# Design review: a minibinder against the Planctomycetales penicillinase repressor

Target sequence: MAKSNSKRPALSPLEHAVMQIVWSDQPLTGEDVRERMDETHGLKTSTVRTLLRRLEAKGYVTHDIEGRTFIYRATVEQTNVAASAVRSIVDKFCSGSVENLLVGLVDDKLISSERLQELAQQIASAEEEQAKHNKPKRTKRS

Starting binder sequence: SEEDEFEELEYHLNFLFEYFTQSEDDELLDIFLAILRGVYNYLRRYLRNGGGRGARAARRIMRIVRRQYAEVRRARRRR

Modelled complex:
């Protein structure tokens, strides 16, 4: 069943809902996730288990085993997922002009410089360096 | 499809709204305000250029963006 040919690791709405629970209440069991989702979604145990396995395959959660029970934790911080969501929005909906906006926020010191300055510099540097040389064009991906 | 992309955008905006507003960090709030402006401007152009099948979703997201923008501005002033 390993056939993620053009499927991205983006999260579906249900997967986002599971991740919110995991970030809030980790470490927890799949039954714990199901119980918390029962109020809003009413999912079966098998469905929740499938969602957790998909999240694990996408690199968002992992589990430990205690006795016969899987105990889940996030493998990525909510902060990193937020940064990825920002980049996705910028790339898909702002056509590069928002990259200058992010750089401007760092230059104006309107945000914590630590992470956004790093992001803004990476974006600005990648644009300039890409025009000059971008060897990764022969990196495989497939 | 455009509808699917706009649904994903809506999810990201709601997630980011919770993430940024819970932080109580004025700098992070300013970042989110900038993101909201960029999205709003994109959606305005999208609708001005015909909109297509995603027009209803685009208008819904513009309402979300306006509401989130106002709420973040209030949270920023309150500190």

The target is a penicillinase repressor from Planctomycetales, or possibly one domain of it, and the site is largely helical and nonpolar. Helix 1 of the 79-residue binder lies along the target stretch from Q78 to F93 and also reaches target P13 and W23. Helix 2 meets target V86, F93 and L105, along with the loop at L110 to S112.

All structures and binding outcomes here are computed predictions, and none is confirmed by measurement. Each mutant is made from and compared with the parent sequence, meaning the best design up to that point.

## Helix 1 beside target W23

With F15M, predicted binding suffers. Binder F15 rests its ring against target W23, Q78, V81 and A82, whereas the mutant cannot be placed reliably on the target. Methionine is also nonpolar, so the loss may reflect the value of a flat, rigid ring.

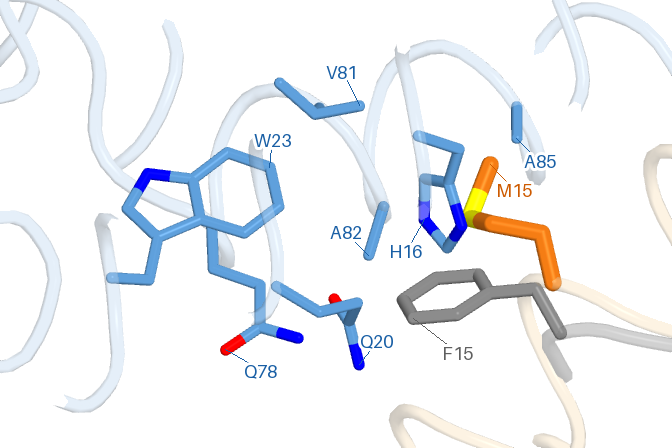
F15M near target W23, Q78, V81 and A82, with the old side chain in gray, the new one in orange and target residues in blue. Here and below, any dashes link polar atoms that lie close in one sampled model; only those that persist from model to model count as bonds in the text.

## Helix 2 along target F93 to L105

With Y42F in place, modelled binding is about the same as for the parent sequence. Either ring lies against target F93, which suggests that the tyrosine hydroxyl adds little. The change is not kept.

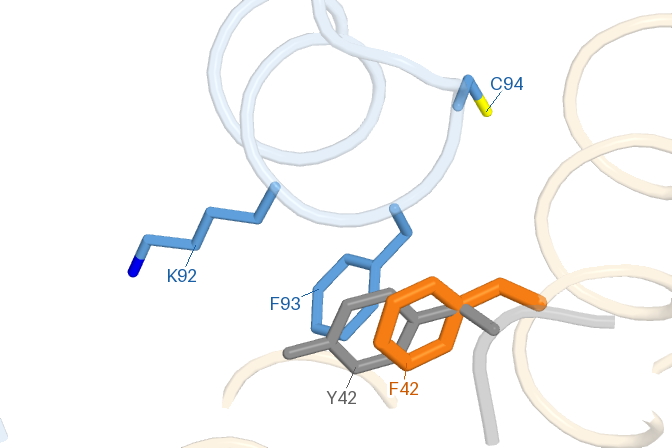
Y42F beside target K92, F93 and C94.

The A34V mutant is also expected to bind about as well as the parent sequence. Binder A34 touches target L105, and valine extends that contact to L101 and G104, while binder R37 gains a salt bridge to target D108. There seems to be room for a slightly larger side chain, but the added contacts bring no clear benefit, and alanine stays.

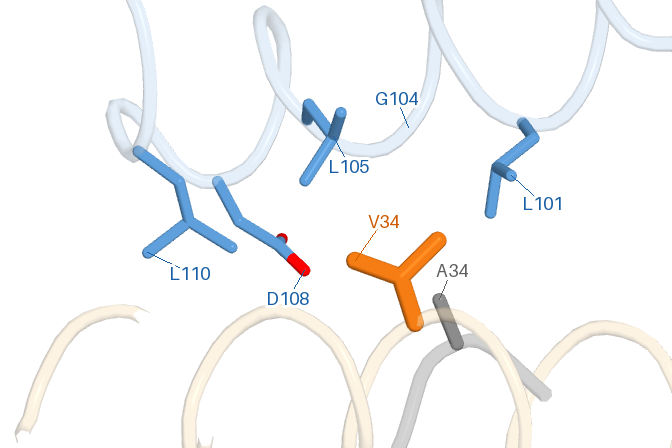
A34V among target L101, G104, L105 and D108.

Mutant G38S is predicted to preserve affinity. Binder G38 only grazes target C94, and serine makes similarly faint contact with target F93, C94 and L101. Elsewhere, binder E27 picks up a contact with target R115. A small polar group appears tolerable at position 38, though it is not carried forward.

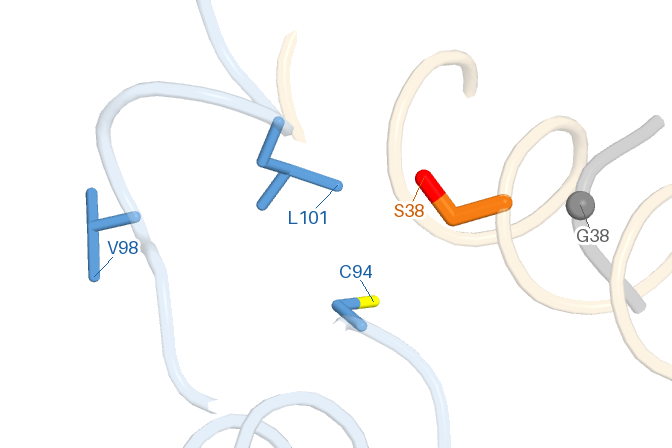
G38S near target C94, V98 and L101.

## The binder face along target Q78 to F93

The binder carrying L13Y falls far short of the parent sequence in predicted binding. Binder L13, on helix 1, only brushes target I89, yet the mutant has no dependable bound model. That light contact does not explain so large a loss; perhaps the bulkier ring disturbs packing nearby.

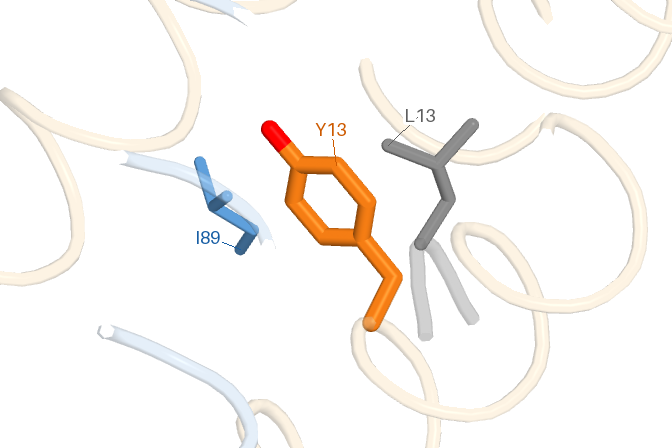
L13Y next to target I89.

With L16Y, computed binding suffers badly. Binder L16 sits against target A82, A85 and V86, and with tyrosine the binder's position becomes uncertain. These small nonpolar residues probably form a close-fitting surface with little room for a ring and no good partner for its hydroxyl.

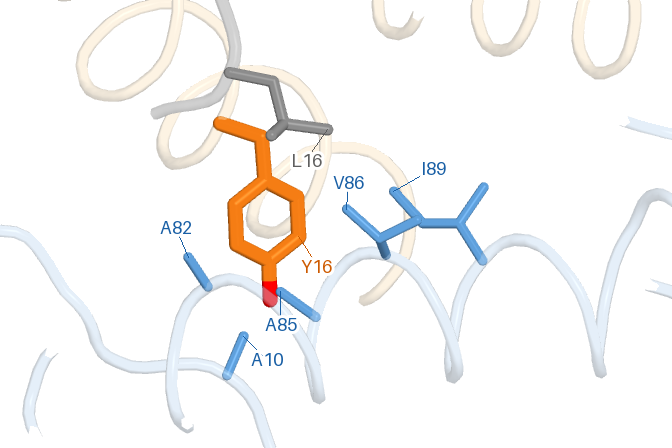
L16Y facing target A82, A85, V86 and I89.

With F15Y in place, predicted binding is far weaker than for the parent sequence. The fit of binder F15 against target W23, Q78, V81 and A82 gives way to an unresolved arrangement. The only addition is a hydroxyl, which may crowd the site or be buried without a hydrogen bond.

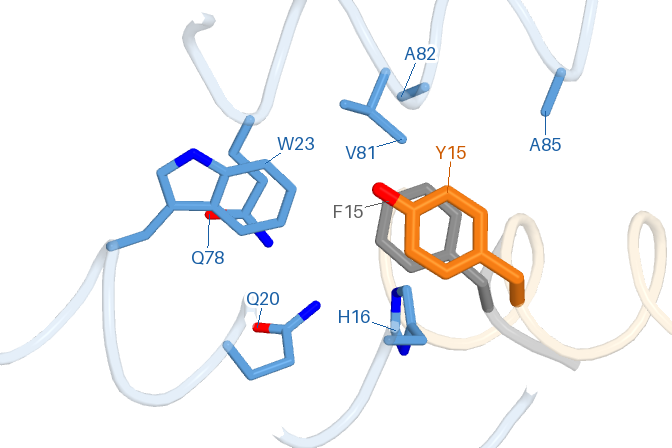
F15Y beside target W23, Q78, V81 and A82.

The F15Y+Y19L mutant is expected to bind far worse. It alters binder F15 and also replaces the Y19 ring that covers target Q78, T79 and A82, and no trustworthy complex emerges. F15Y alone already produces a large loss, so leucine offers no evident rescue, and its own effect is unknown.

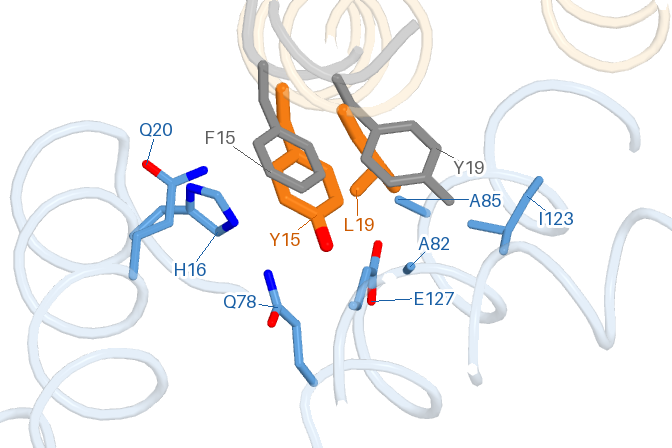
F15Y+Y19L with target H16, Q20, Q78, A82 and A85.

Mutant L9W+G38H is predicted to lower affinity. In the parent sequence, binder L9 on helix 1 contacts target I89 and F93, while G38 on helix 2 skims target C94. Both replacements add considerable bulk, so crowding is plausible, but the mutant's placement is uncertain and this pairing cannot separate them. The starting design remains the parent sequence.

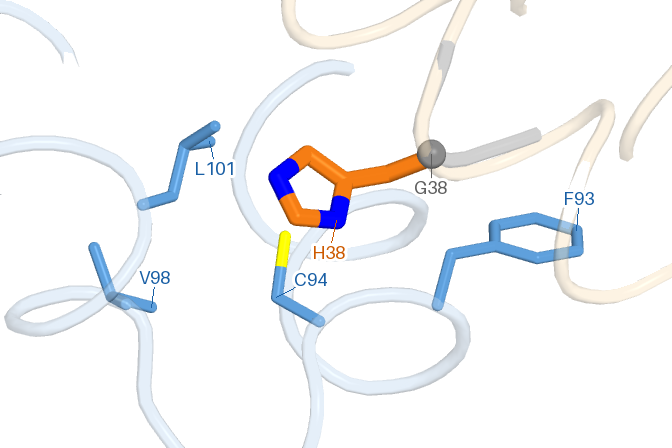
The G38H change of L9W+G38H, near target F93, C94, V98 and L101.

The binder carrying H12Q outperforms the parent sequence in predicted binding. Glutamine lies against target A85 and I89 just as histidine does, so the contacts do not explain the gain. Its flexible chain may settle more comfortably there while leaving the amide exposed to water. This mutant becomes the parent sequence.

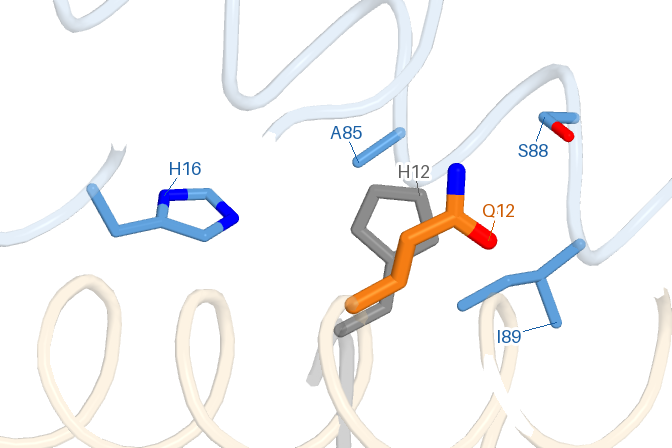
H12Q near target H16, A85, S88 and I89.

With L16W, modelled binding suffers severely. Leucine's seat on target A82, A85 and V86 has no reliable counterpart in the mutant. Together with L16Y, this suggests that the patch cannot accommodate a large aromatic side chain, and binder L16 is retained.

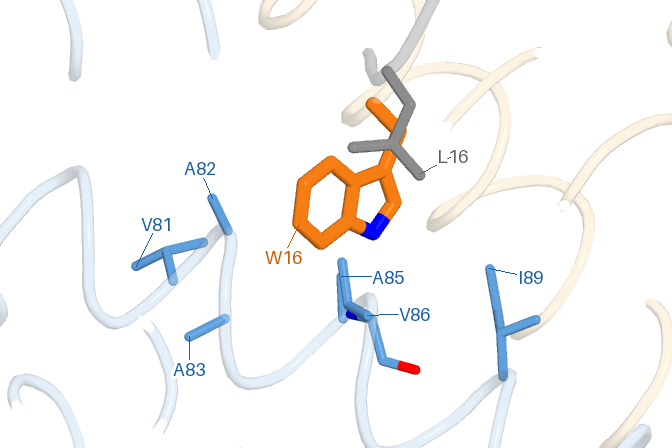
L16W facing target A82, A85, V86 and I89.

## Around target T79 and R115

With Y19F+E27D in place, predicted binding is about the same as for the parent sequence. Binder F19 still covers target Q78, T79 and A82, but lacks the hydrogen bond that Y19 makes to T79 in the current parent. On helix 2, aspartate keeps the salt bridge that E27 now forms with target R115 and touches target L119, while binder D30 loses contact with target L110. The hydrogen bond appears dispensable in this pairing. Neither change is kept.

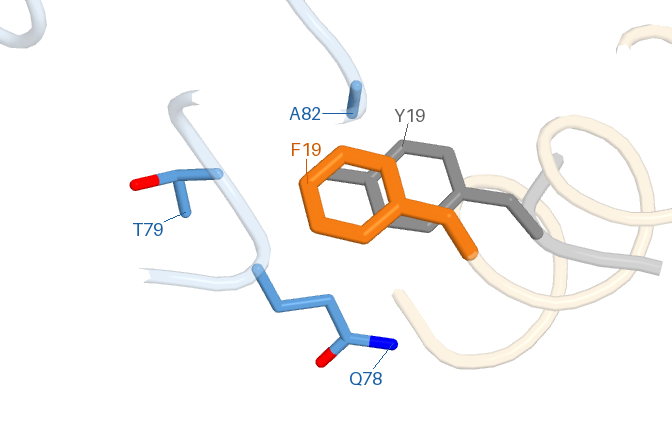
The Y19F change of Y19F+E27D, against target Q78, T79 and A82.

The single E27D mutant is likewise expected to bind about the same. The shorter acid retains the salt bridge to target R115, and its packing shifts from that residue to target I111. Side-chain length seems to matter little between these two acids, and binder E27 stays.

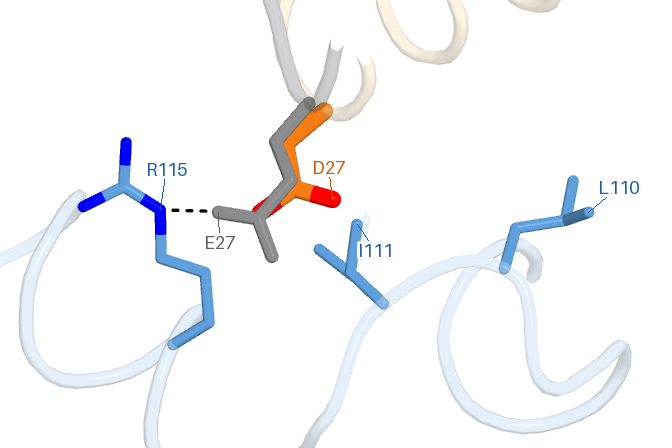
E27D beside target L110, I111 and R115.

## The patches at target W23 and L105

Mutant F15I+A34L is predicted to lower affinity sharply. In the parent sequence, binder F15 meets target H16, W23, Q78, V81 and A82, and binder A34 meets target L101 and L105. The mutant yields no credible bound arrangement. Losing the ring would fit the F15M result, but leucine could also overfill position 34, so the cause remains open. Both changes are dropped.

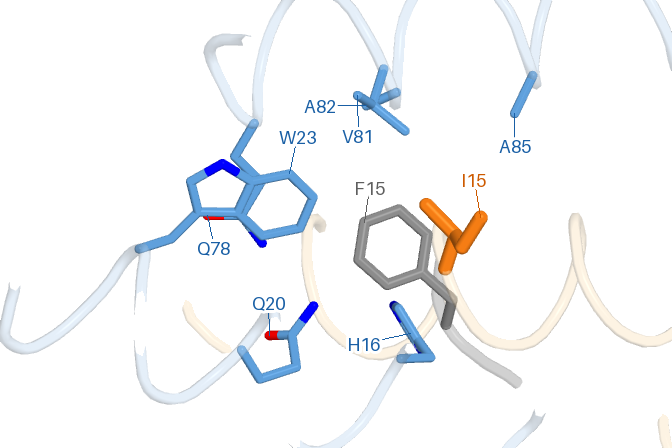
The F15I change of F15I+A34L, near target H16, W23, V81 and A82.

## The target's N-terminal segment and the V86 to F93 surface

The binder carrying Y11L+R76I far outperforms the parent sequence in predicted binding. On helix 1, position 11 trades tyrosine's contact with target P13 for a leucine contact with target A10. Binder F15 also gains target L11, and binder E18 gains target H16. On helix 3, R76 only grazes target L110, and isoleucine has no consistent target partner.

The smaller leucine may let helix 1 settle against the target's N-terminal segment, while R76I could act through the binder's own fold or charge. Neither change is tested alone, so the credit belongs to the pair, and both enter the parent sequence.

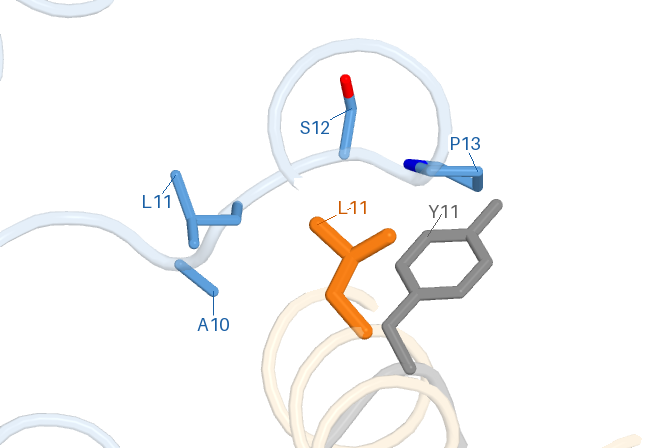
The Y11L change of Y11L+R76I, beside target A10, L11, S12 and P13.

With E18D+I35V, computed binding is essentially unaffected. Binder position 18 stays against target H16, while position 35 on helix 2 shifts from target V86 to I89. Each side chain loses a carbon but keeps its chemical character, which may be why the pair is tolerated. Binder A34 gains target L101, and binder E27 comes close to the like-charged target E118. The parent sequence is unchanged.

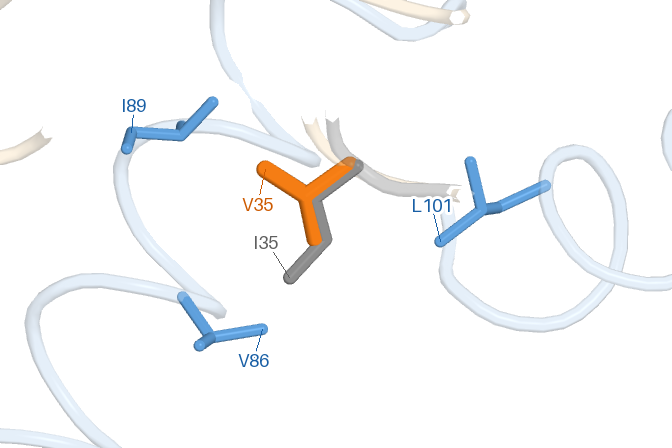
The I35V change of E18D+I35V near target V86, I89 and L101, with the old binder superimposed on the new pose.

With E5D in place, modelled binding is about level with the parent sequence. Binder E5, early in helix 1, scarcely reaches target K92, whereas aspartate forms a salt bridge with it. Water competes for charged groups at the edge of an interface, which may explain the lack of benefit. The change is not adopted.

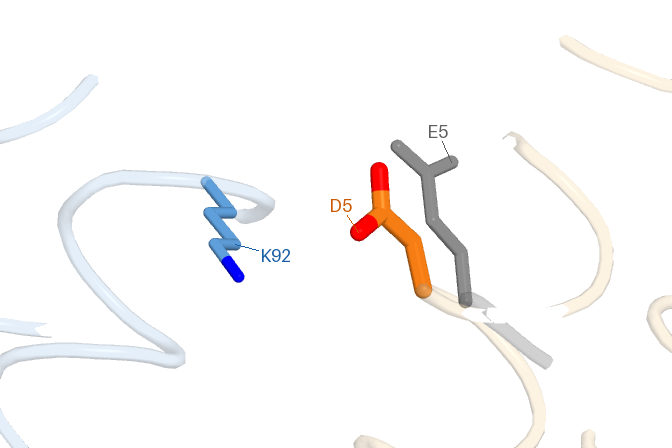
E5D next to target K92.

The L9W mutant is expected to bind worse. Binder L9 now contacts target I89, and tryptophan spreads over target S88, I89, K92 and F93. Binder V39 and L43 also reach target F93, and binder E8 gains a hydrogen bond to the backbone of target A10. However, binder Q12 loses target I89, so the large ring may buy its extra contacts at the cost of a neighbour's fit. Leucine stays.

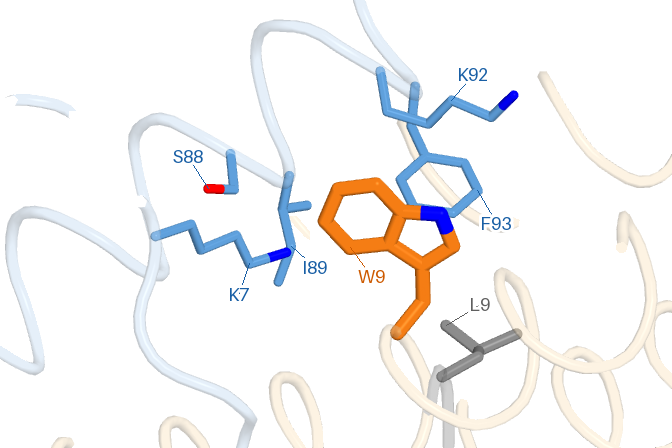
L9W among target S88, I89, K92 and F93.

## The whole interface

The best design by predicted binding carries Y11L+H12Q+R76I. It is computed to bind far better than the starting design, and its interface is modelled with confidence.

Final binder sequence: SEEDEFEELELQLNFLFEYFTQSEDDELLDIFLAILRGVYNYLRRYLRNGGGRGARAARRIMRIVRRQYAEVRRAIRRR

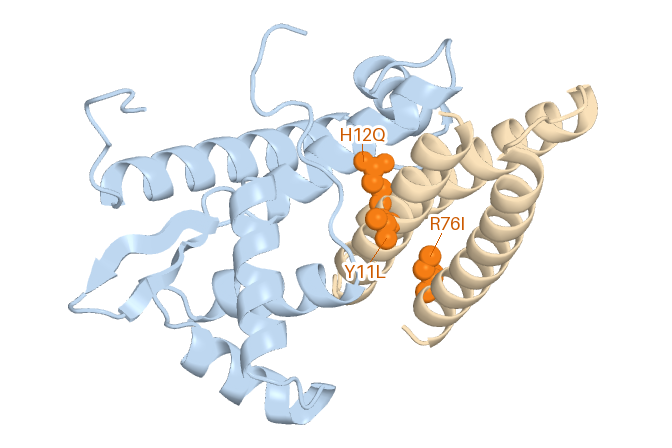
The final complex, with the target in pale blue, the binder in pale orange and side chains that differ from the start as orange spheres.

The predictions favor a closely fitted nonpolar face on helix 1. At its centre, they favor phenylalanine at binder position 15, against target L11, H16, W23, V81 and A82, and leucine at position 16, against target A82, A85 and V86. Around these, binder L9 and L13 meet target I89, and a ring at position 19 covers target Q78, T79 and A82. Glutamine is preferred to histidine at position 12, and leucine at 11 is favored in combination with isoleucine at 76.

The modelled support comes from binder F20 and I35 on target V86, binder I31 on target L105, and the acids D25 and E27 near target R115. Of these, positions 20, 25 and 31 are untested. Conservative changes at binder positions 5, 18, 19, 27, 34, 35, 38 and 42, some tried only in pairs, leave predicted binding about the same, even when they add contacts or a salt bridge.

The predictions argue against methionine or tyrosine at binder position 15, and against large aromatic side chains in place of the leucines at 9, 13 and 16. On this face of the target, they favor a close fit over added bulk.